Substitutions in a minibinder against a bacterial DUF5615 domain-containing protein

The target was a bacterial DUF5615 domain-containing protein.

Target sequence: MNFLIDAQLPPALAHLIISLGHHAVHVEDATLLLATDKAIWDYAVQHQHMIITKDEDFKNMLLLATTSRTPVVWVRIGNCSNAALTRWLLPLFPQVLEYLRQGEYLIELY

Starting binder: QPASRRASAGNGRYWRIEPDPAMDDASLEYAIRVLEEALEAGLPGPYAAELREIYEELLEERRRRQ

Predicted complex (target, then binder):
């Protein structure tokens, strides 16, 4: 699977996903750190990247899409350290990956 | 184990996953294993330090459960 990690999430998360045998890039490393959410969405759709984000905008773009779309993993955790976020998110990955493999387009983690 | 359920929104259905606030032993061991493999494979220095800190926190948690 091929993932794009949004700015609110740590770059280390992309490296963890790579260690699990997938492709991942953080928006900082894709030169998208200053891009609008629309530009990030268009990039992800064009390159078939699944988006991991804390931002509701990508969920809304997914639900409004009529032709081309990509899966969105919407992380609804409050403000926390990168360490706390990673500790919280990492054990959820087997279920997230399984639902994405089954063809689900929206996964909300709350 | 995390709870999950299917929901309906917009043009289809989706999954909502509620994390277990108390990480079960299987999830703890999984997280430890993934971090061990990532650190062993080599990572850029700043990311390696951050992941090592998390890894040591998880090892301490495993020790507390024994």
């Amino acid at each position: 699977m091929n993932f794009l990690i949004d700015a609110q999430l740590p770059p280390a998360l992309a490296h963890l996903i790579i260690s699990l045998g997938h492709h991942a890039v953080h928006v900082e490393d894709a030169t998208l750190l200053l891009a609008t959410d629309k530009a990030i969405w268009d990039y992800a759709v064009q390159h078939q990247h699944m988006i991991i984000t804390k931002d509701e905008d990508f969920k809304n773009m997914l639900l409004l899409a009529t032709t081309s779309r990509t899966p969105v993993v919407w992380v609804r955790i409050g403000n926390c350290s990168n360490a706390a976020l990673t500790r919280w998110l990492l054990p959820l990955f087997p279920q997230v990956l399984e639902y994405l493999r089954q063809g689900e387009y929206l996964i909300e983690l709350y | 184990q995390p709870a999950s359920r299917r929901a309906s929104a917009g043009n289809g259905r989706y999954w909502r996953i509620e994390p277990d606030p108390a990480m079960d032993d299987a999830s703890l061991e999984y997280a430890i294993r993934v971090l061990e493999e990532a650190l062993e494979a080599g990572l850029p220095g700043p990311y390696a330090a951050e992941l090592r800190e998390i890894y040591e926190e998880l090892l301490e948690e495993r020790r507390r459960r024994q």

Every structure and every effect reported here comes from a computed prediction, not a measurement.

1. The first step combined W15R and L35V in the binder. W15, on the second strand, lay against target Y99 and hydrogen-bonded to E104, while L35, on the first helix, touched target L16 and L90. Computed binding hardly moved, so the starting design remained the parent, the best design so far. Arginine formed a salt bridge with E104 and kept the backbone pairing with target L106 and E108, which may explain the tolerance. Valine reached only L16.

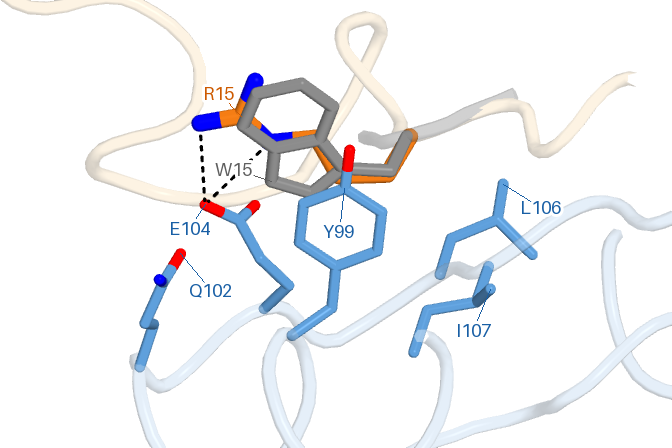
W15R near target Y99, E104, L106 and I107, with the old side chain gray, the new one orange and target residues blue. Each close-up shows one of several predicted models, with close polar atoms joined by dashes; some don't hold up in repeat predictions, and the text doesn't count them.

2. Next came I54T, on the second helix, where isoleucine rested on target A83 and T86. The variant scored level with the parent and was set aside. Threonine, also branched close to the backbone, kept both contacts.

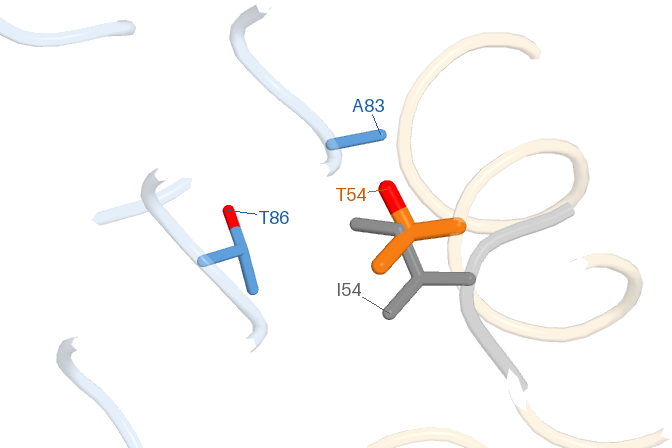
I54T beside target A83 and T86.

3. A9I and Y30F were tried together. A9, on the first strand, grazed target L63, and Y30, on the first helix, covered target P91 and P94. The calculation showed no preference, and the parent stayed. Isoleucine reached target L63 and L106, and phenylalanine added target L90, but these extra nonpolar contacts brought no evident gain.

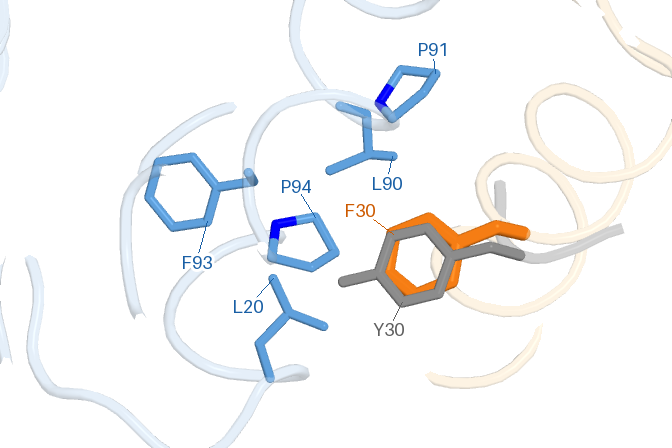
Y30F with target L90, P91 and P94.

4. I17V shortened a second-strand residue nestled among target L92, Q95, Y99, I107 and L109. Predicted binding was unchanged, and isoleucine was retained. Valine lost Q95 and I107, but its backbone still paired with target E108 and Y110, perhaps the more important interaction.

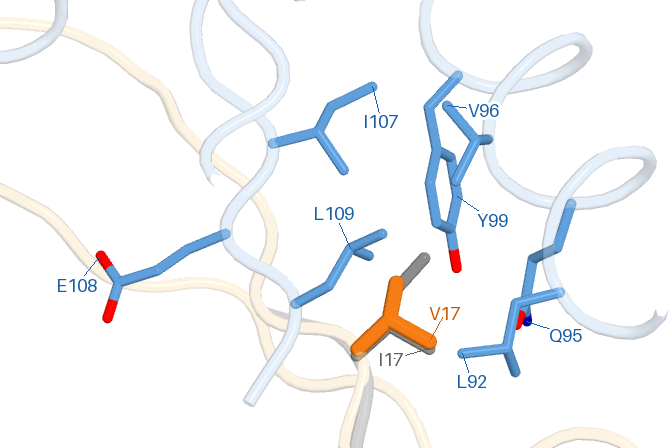
I17V among target L92, Q95, Y99, I107 and L109.

5. This step paired W15I with Y47A. W15 contacted target Y99 and E104, and Y47, on the second helix, leaned on target P11 and H15. Computed binding went up, and the variant became the parent. Isoleucine gave up the side-chain hydrogen bond to E104 but added target I107, while alanine kept only H15. A branched hydrophobe may suit the paired strands, or removing the tyrosine may have helped the helix settle.

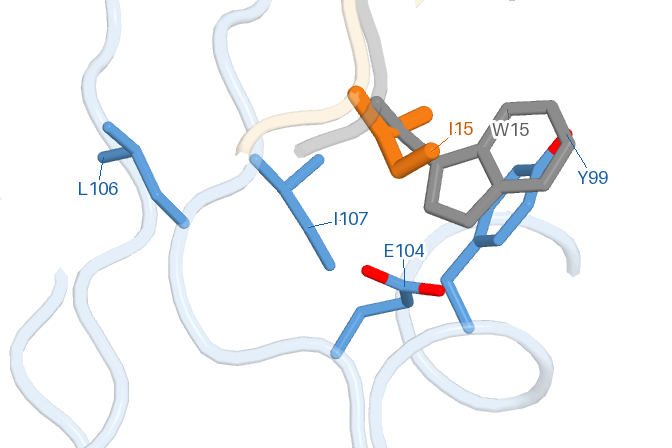
W15I against target Y99, E104, L106 and I107.

6. R5Q, V34I and E50Y followed. R5 now had no stable partner, V34 on the first helix touched target L20 and L90, and E50 on the second hydrogen-bonded to the backbone of target A12. The trio underperformed in silico and was dropped. Q5 stayed free, I34 lost L90, and Y50 spread across target P10, A12, N82, A83 and T86, making several hydrogen bonds. More contacts were not enough; possibly the ring shifted the helices.

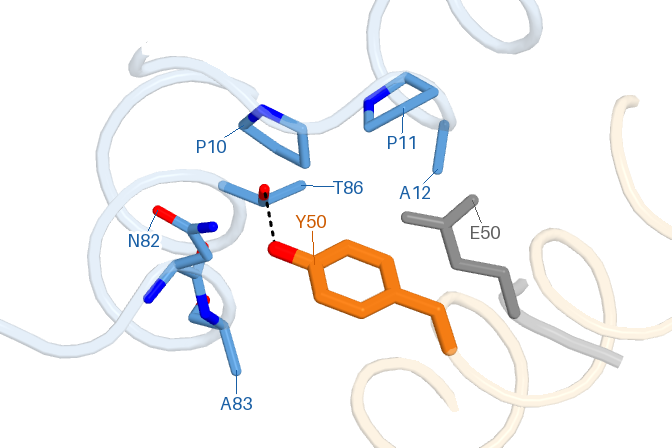
E50Y amid target P10, A12, N82, A83 and T86.

7. P2A altered a residue near the binder's N-terminus that had no lasting contact in this parent. It scored about the same and was not kept. Alanine made a backbone hydrogen bond to target Q95, probably worth little at a mobile chain end.

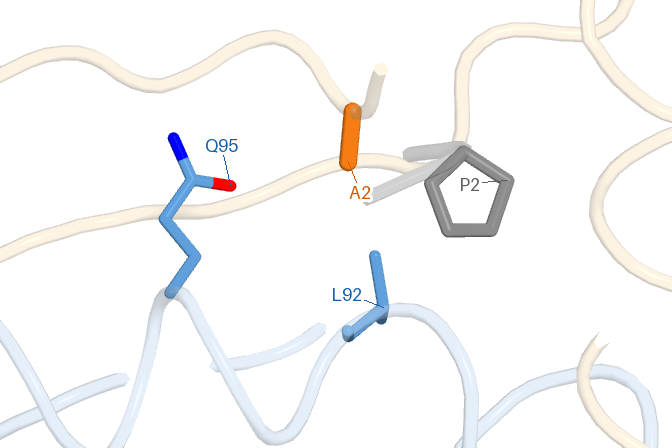
P2A near target L92 and Q95, with the old binder laid onto the new pose.

8. A3V and S4R changed two first-strand residues with no persistent partners, while A47Y replaced an alanine touching target H15. The set was disfavored by the calculation and discarded. V3 remained free and R4 only brushed target Y99. Tyrosine regained target P11 and hydrogen-bonded to target D29, but binder E50 lost its bond to target A12. With step 5, this suggested a preference for a small residue at 47, though neither step isolated it.

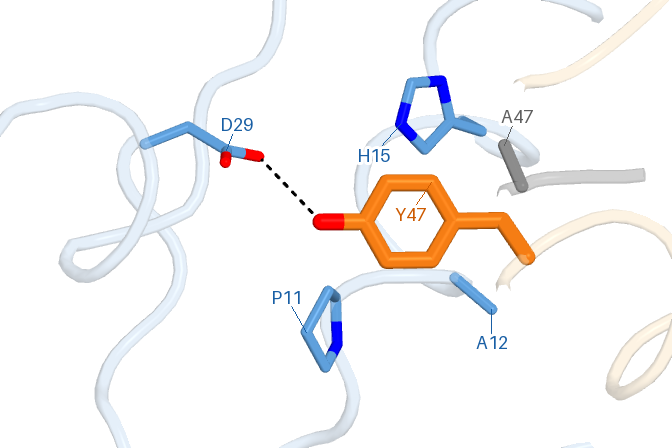
A47Y beside target P11, A12, H15 and D29.

9. G12Y came with P19A. G12, on the second strand, made no regular contact, and P19, just past that strand, sat on target W88 and L92. The pair was predicted to strengthen binding and was carried forward. Tyrosine covered target L62, L63 and L106 and hydrogen-bonded to R69. Alanine kept proline's contacts and added a backbone hydrogen bond with target Y110, plausibly because it has the amide hydrogen that proline lacks. Either substitution could account for the gain.

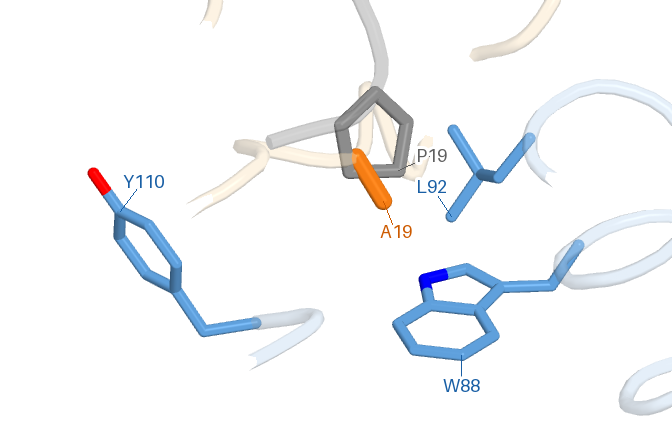
P19A with target W88, L92 and Y110.

10. P2W and E57L were next. P2 now touched target L92 and made a backbone hydrogen bond to Q95, while E57, on the second helix, met target A83. Computed binding went down, so the parent stood. Tryptophan lay across target P91, L92 and Q95 without that bond, and leucine found no partner. Both losses may have contributed.

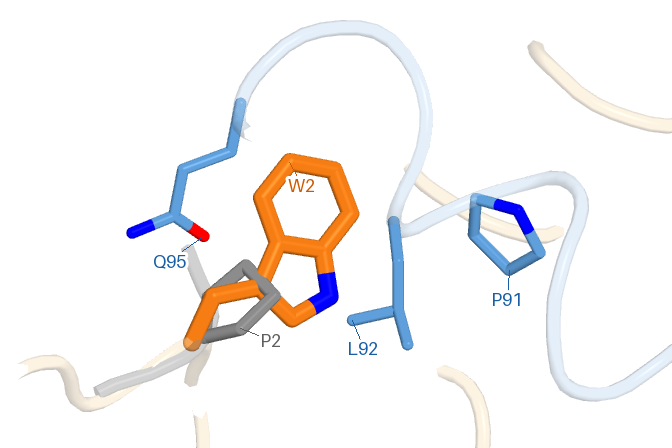
P2W near target P91, L92 and Q95.

11. M23F and A31V enlarged a loop residue resting on target P91 and a first-helix residue skimming target T86, R87 and L90. The calculation could not separate variant from parent, and neither substitution was kept. Phenylalanine moved to R87 and valine met R87, L90 and P91, apparently an even exchange.

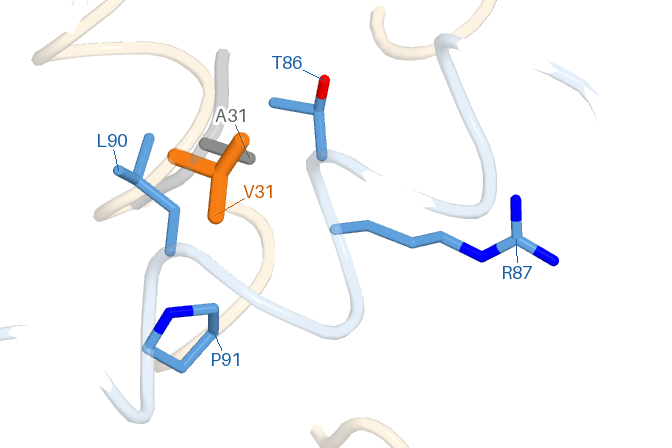
A31V facing target T86, R87, L90 and P91.

12. I54V removed one carbon from a side chain touching target N82, A83 and T86. It outperformed the parent in silico and replaced it. Valine contacted A83, T86 and R87, and binder E53 now reached A83, so the helix may have seated more snugly. Similarly sized threonine had been neutral in an earlier parent, hinting that both compactness and nonpolar character mattered.

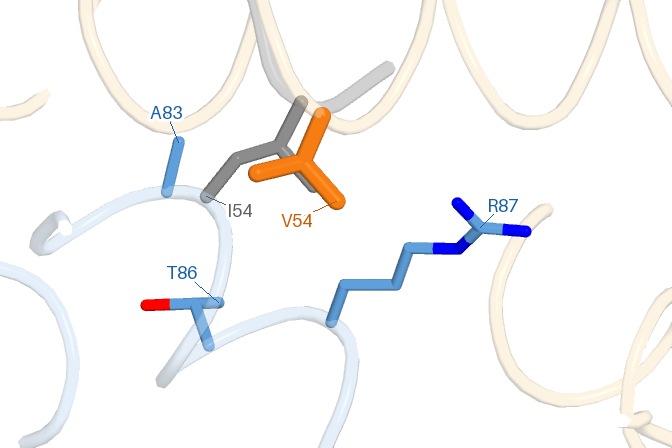
I54V with target A83, T86 and R87, the old binder laid onto the new pose.

13. E50A and E57R removed two acidic groups from the second helix. E50 touched target N82 and hydrogen-bonded to T86, whereas E57 only grazed target R87. Predicted binding held steady, and the parent was retained. Both new residues made only glancing contact, suggesting that the glutamates had contributed little.

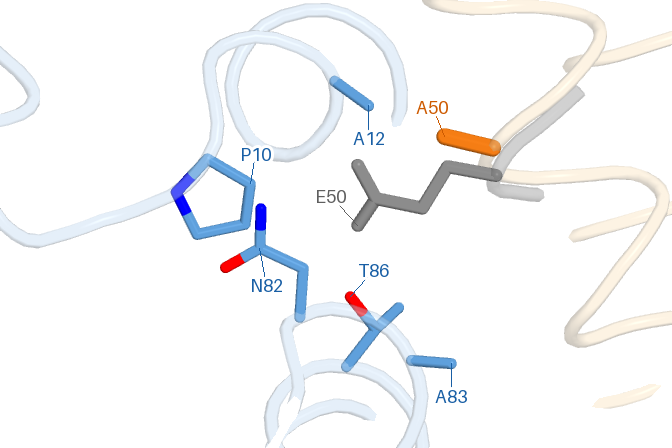
E50A near target A12, N82, A83 and T86.

14. R16F was combined with L35I. R16, on the second strand, lay on target Y110 and formed a salt bridge with E108, despite the nearby positive charge of target R76. L35 touched target L90. The variant scored below the parent and was dropped. Isoleucine kept L90, and phenylalanine still lay on E108 and Y110, but the salt bridge vanished, as did binder Y14's hydrogen bond to E108. Losing these polar partners for E108 was a likely cost.

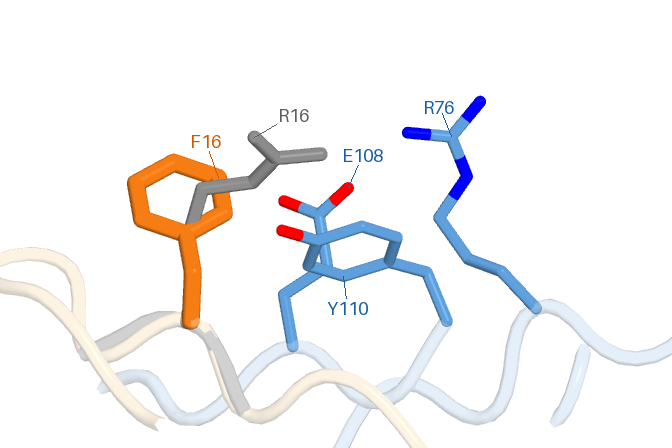
R16F with target R76, E108 and Y110.

15. Y12R, E53V and V54W came together. Y12 covered target L62, L63 and L106, E53 touched target A83, and V54 rested on target A83, T86 and R87. Computed binding went down sharply, and none was kept. Arginine lost L62 and L106 and brought its charge close to target R69, while V53 lost contact. Tryptophan extended to target P10, A12 and L16, perhaps wedging the helix out of place. Repulsion and bulk were both plausible causes.

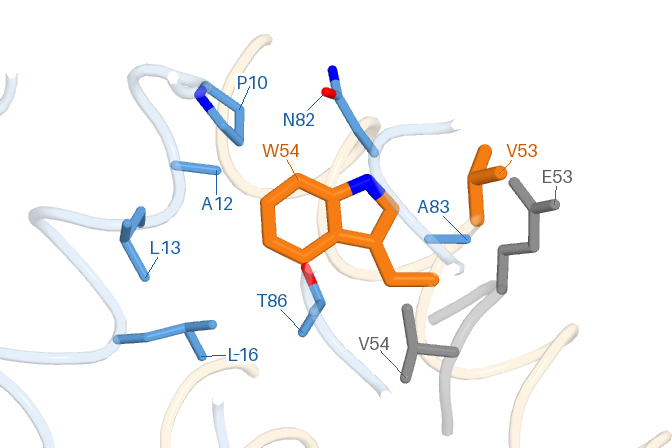
V54W and E53V with target P10, A12, L16, N82, A83 and T86.

16. L35M and L58Y replaced two leucines, one touching target L90 and the other, on the second helix, target R87. The pair was strongly disfavored by the calculation, leaving the parent in place. Both contacts survived, and tyrosine added a hydrogen bond to the R87 backbone. A few contacts were lost elsewhere, including binder Y30 with L90, but these did not clearly explain so large a drop.

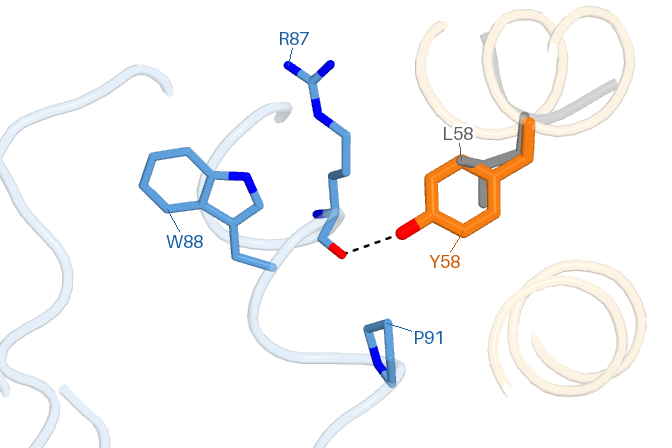
L58Y near target R87, W88 and P91.

17. This step joined A9I, A31S and E50I. A9 grazed target L63, A31 touched target L90, and E50 met target N82 and hydrogen-bonded to T86. The variant scored above the parent and took its place. I9 settled on L63, S31 kept L90, and I50 lay on N82 and A83. Added nonpolar packing may have helped, although A9I had brought no gain alongside Y30F, and no substitution was isolated.

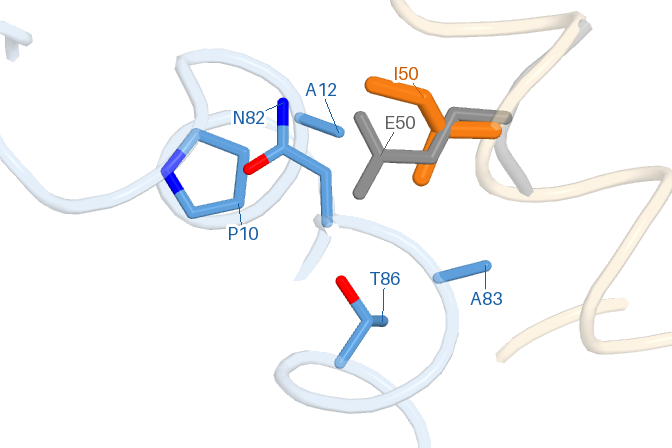
E50I beside target N82, A83 and T86.

18. S27E lengthened a first-helix residue that only brushed target P91. Computed binding stayed flat, so serine remained. Glutamate rested on P91 but found no charged partner, which may be why it added nothing.

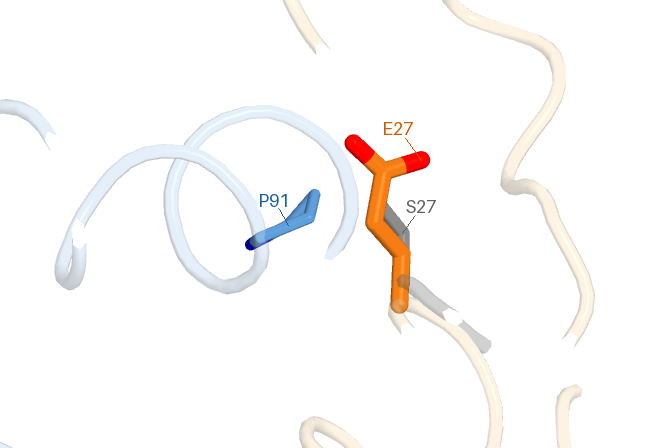
S27E next to target P91.

19. D24S changed a loop residue with no settled contact, and L51F a second-helix residue touching target A12 and L16. The pair performed like the parent in silico and was not adopted. Serine stayed free, and phenylalanine kept both contacts and added target T86, so there seemed to be room for a ring but little reward.

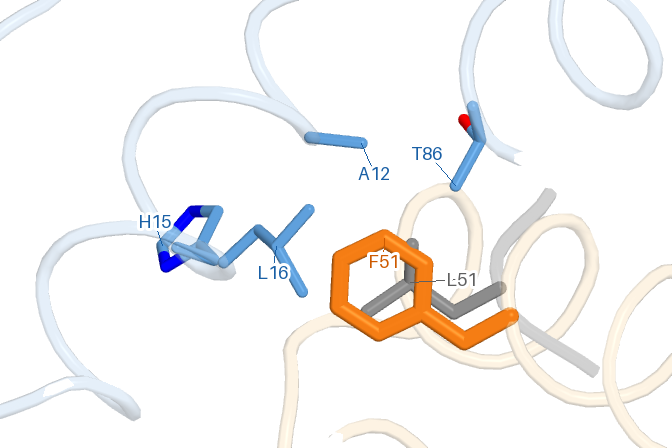
L51F with target A12, H15, L16 and T86.

The best design was the one from step 17, carrying A9I, G12Y, W15I, P19A, A31S, Y47A, E50I and I54V. Its predicted binding was far stronger than that of the start, and its modelled interface was confident.

Final binder: QPASRRASIGNYRYIRIEADPAMDDASLEYSIRVLEEALEAGLPGPAAAILREVYEELLEERRRRQ

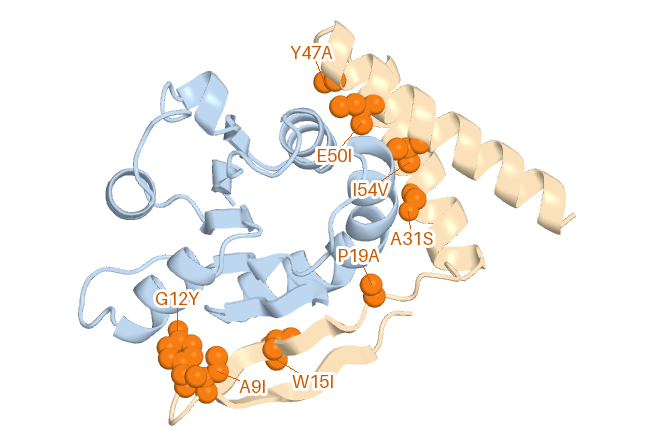
The final complex, with the target pale blue, the binder pale orange and side chains differing from the start as orange spheres.

For this target, the predictions favored a binder strand paired with target L106, E108 and Y110. Along it, they favored branched hydrophobes at binder positions 15 and 17 against target Y99, arginine at 16 for target E108, tyrosine at 12 over target L62, L63 and L106, and alanine at 19 with its backbone free to bond.

On the binder's helices, they favored nonpolar packing from Y30, V34 and L35 around target L90, from L51 on target A12 and L16, and from L58 on target R87. Alanine at 47, isoleucine at 50 and valine at 54 completed that face. The disfavored designs suggested avoiding large aromatics at 47, 50, 54 and 58, a positive charge at 12 near target R69, and loss of the salt bridge at 16. Only I54V improved predicted binding on its own, so the preferences drawn from grouped substitutions remain inferences.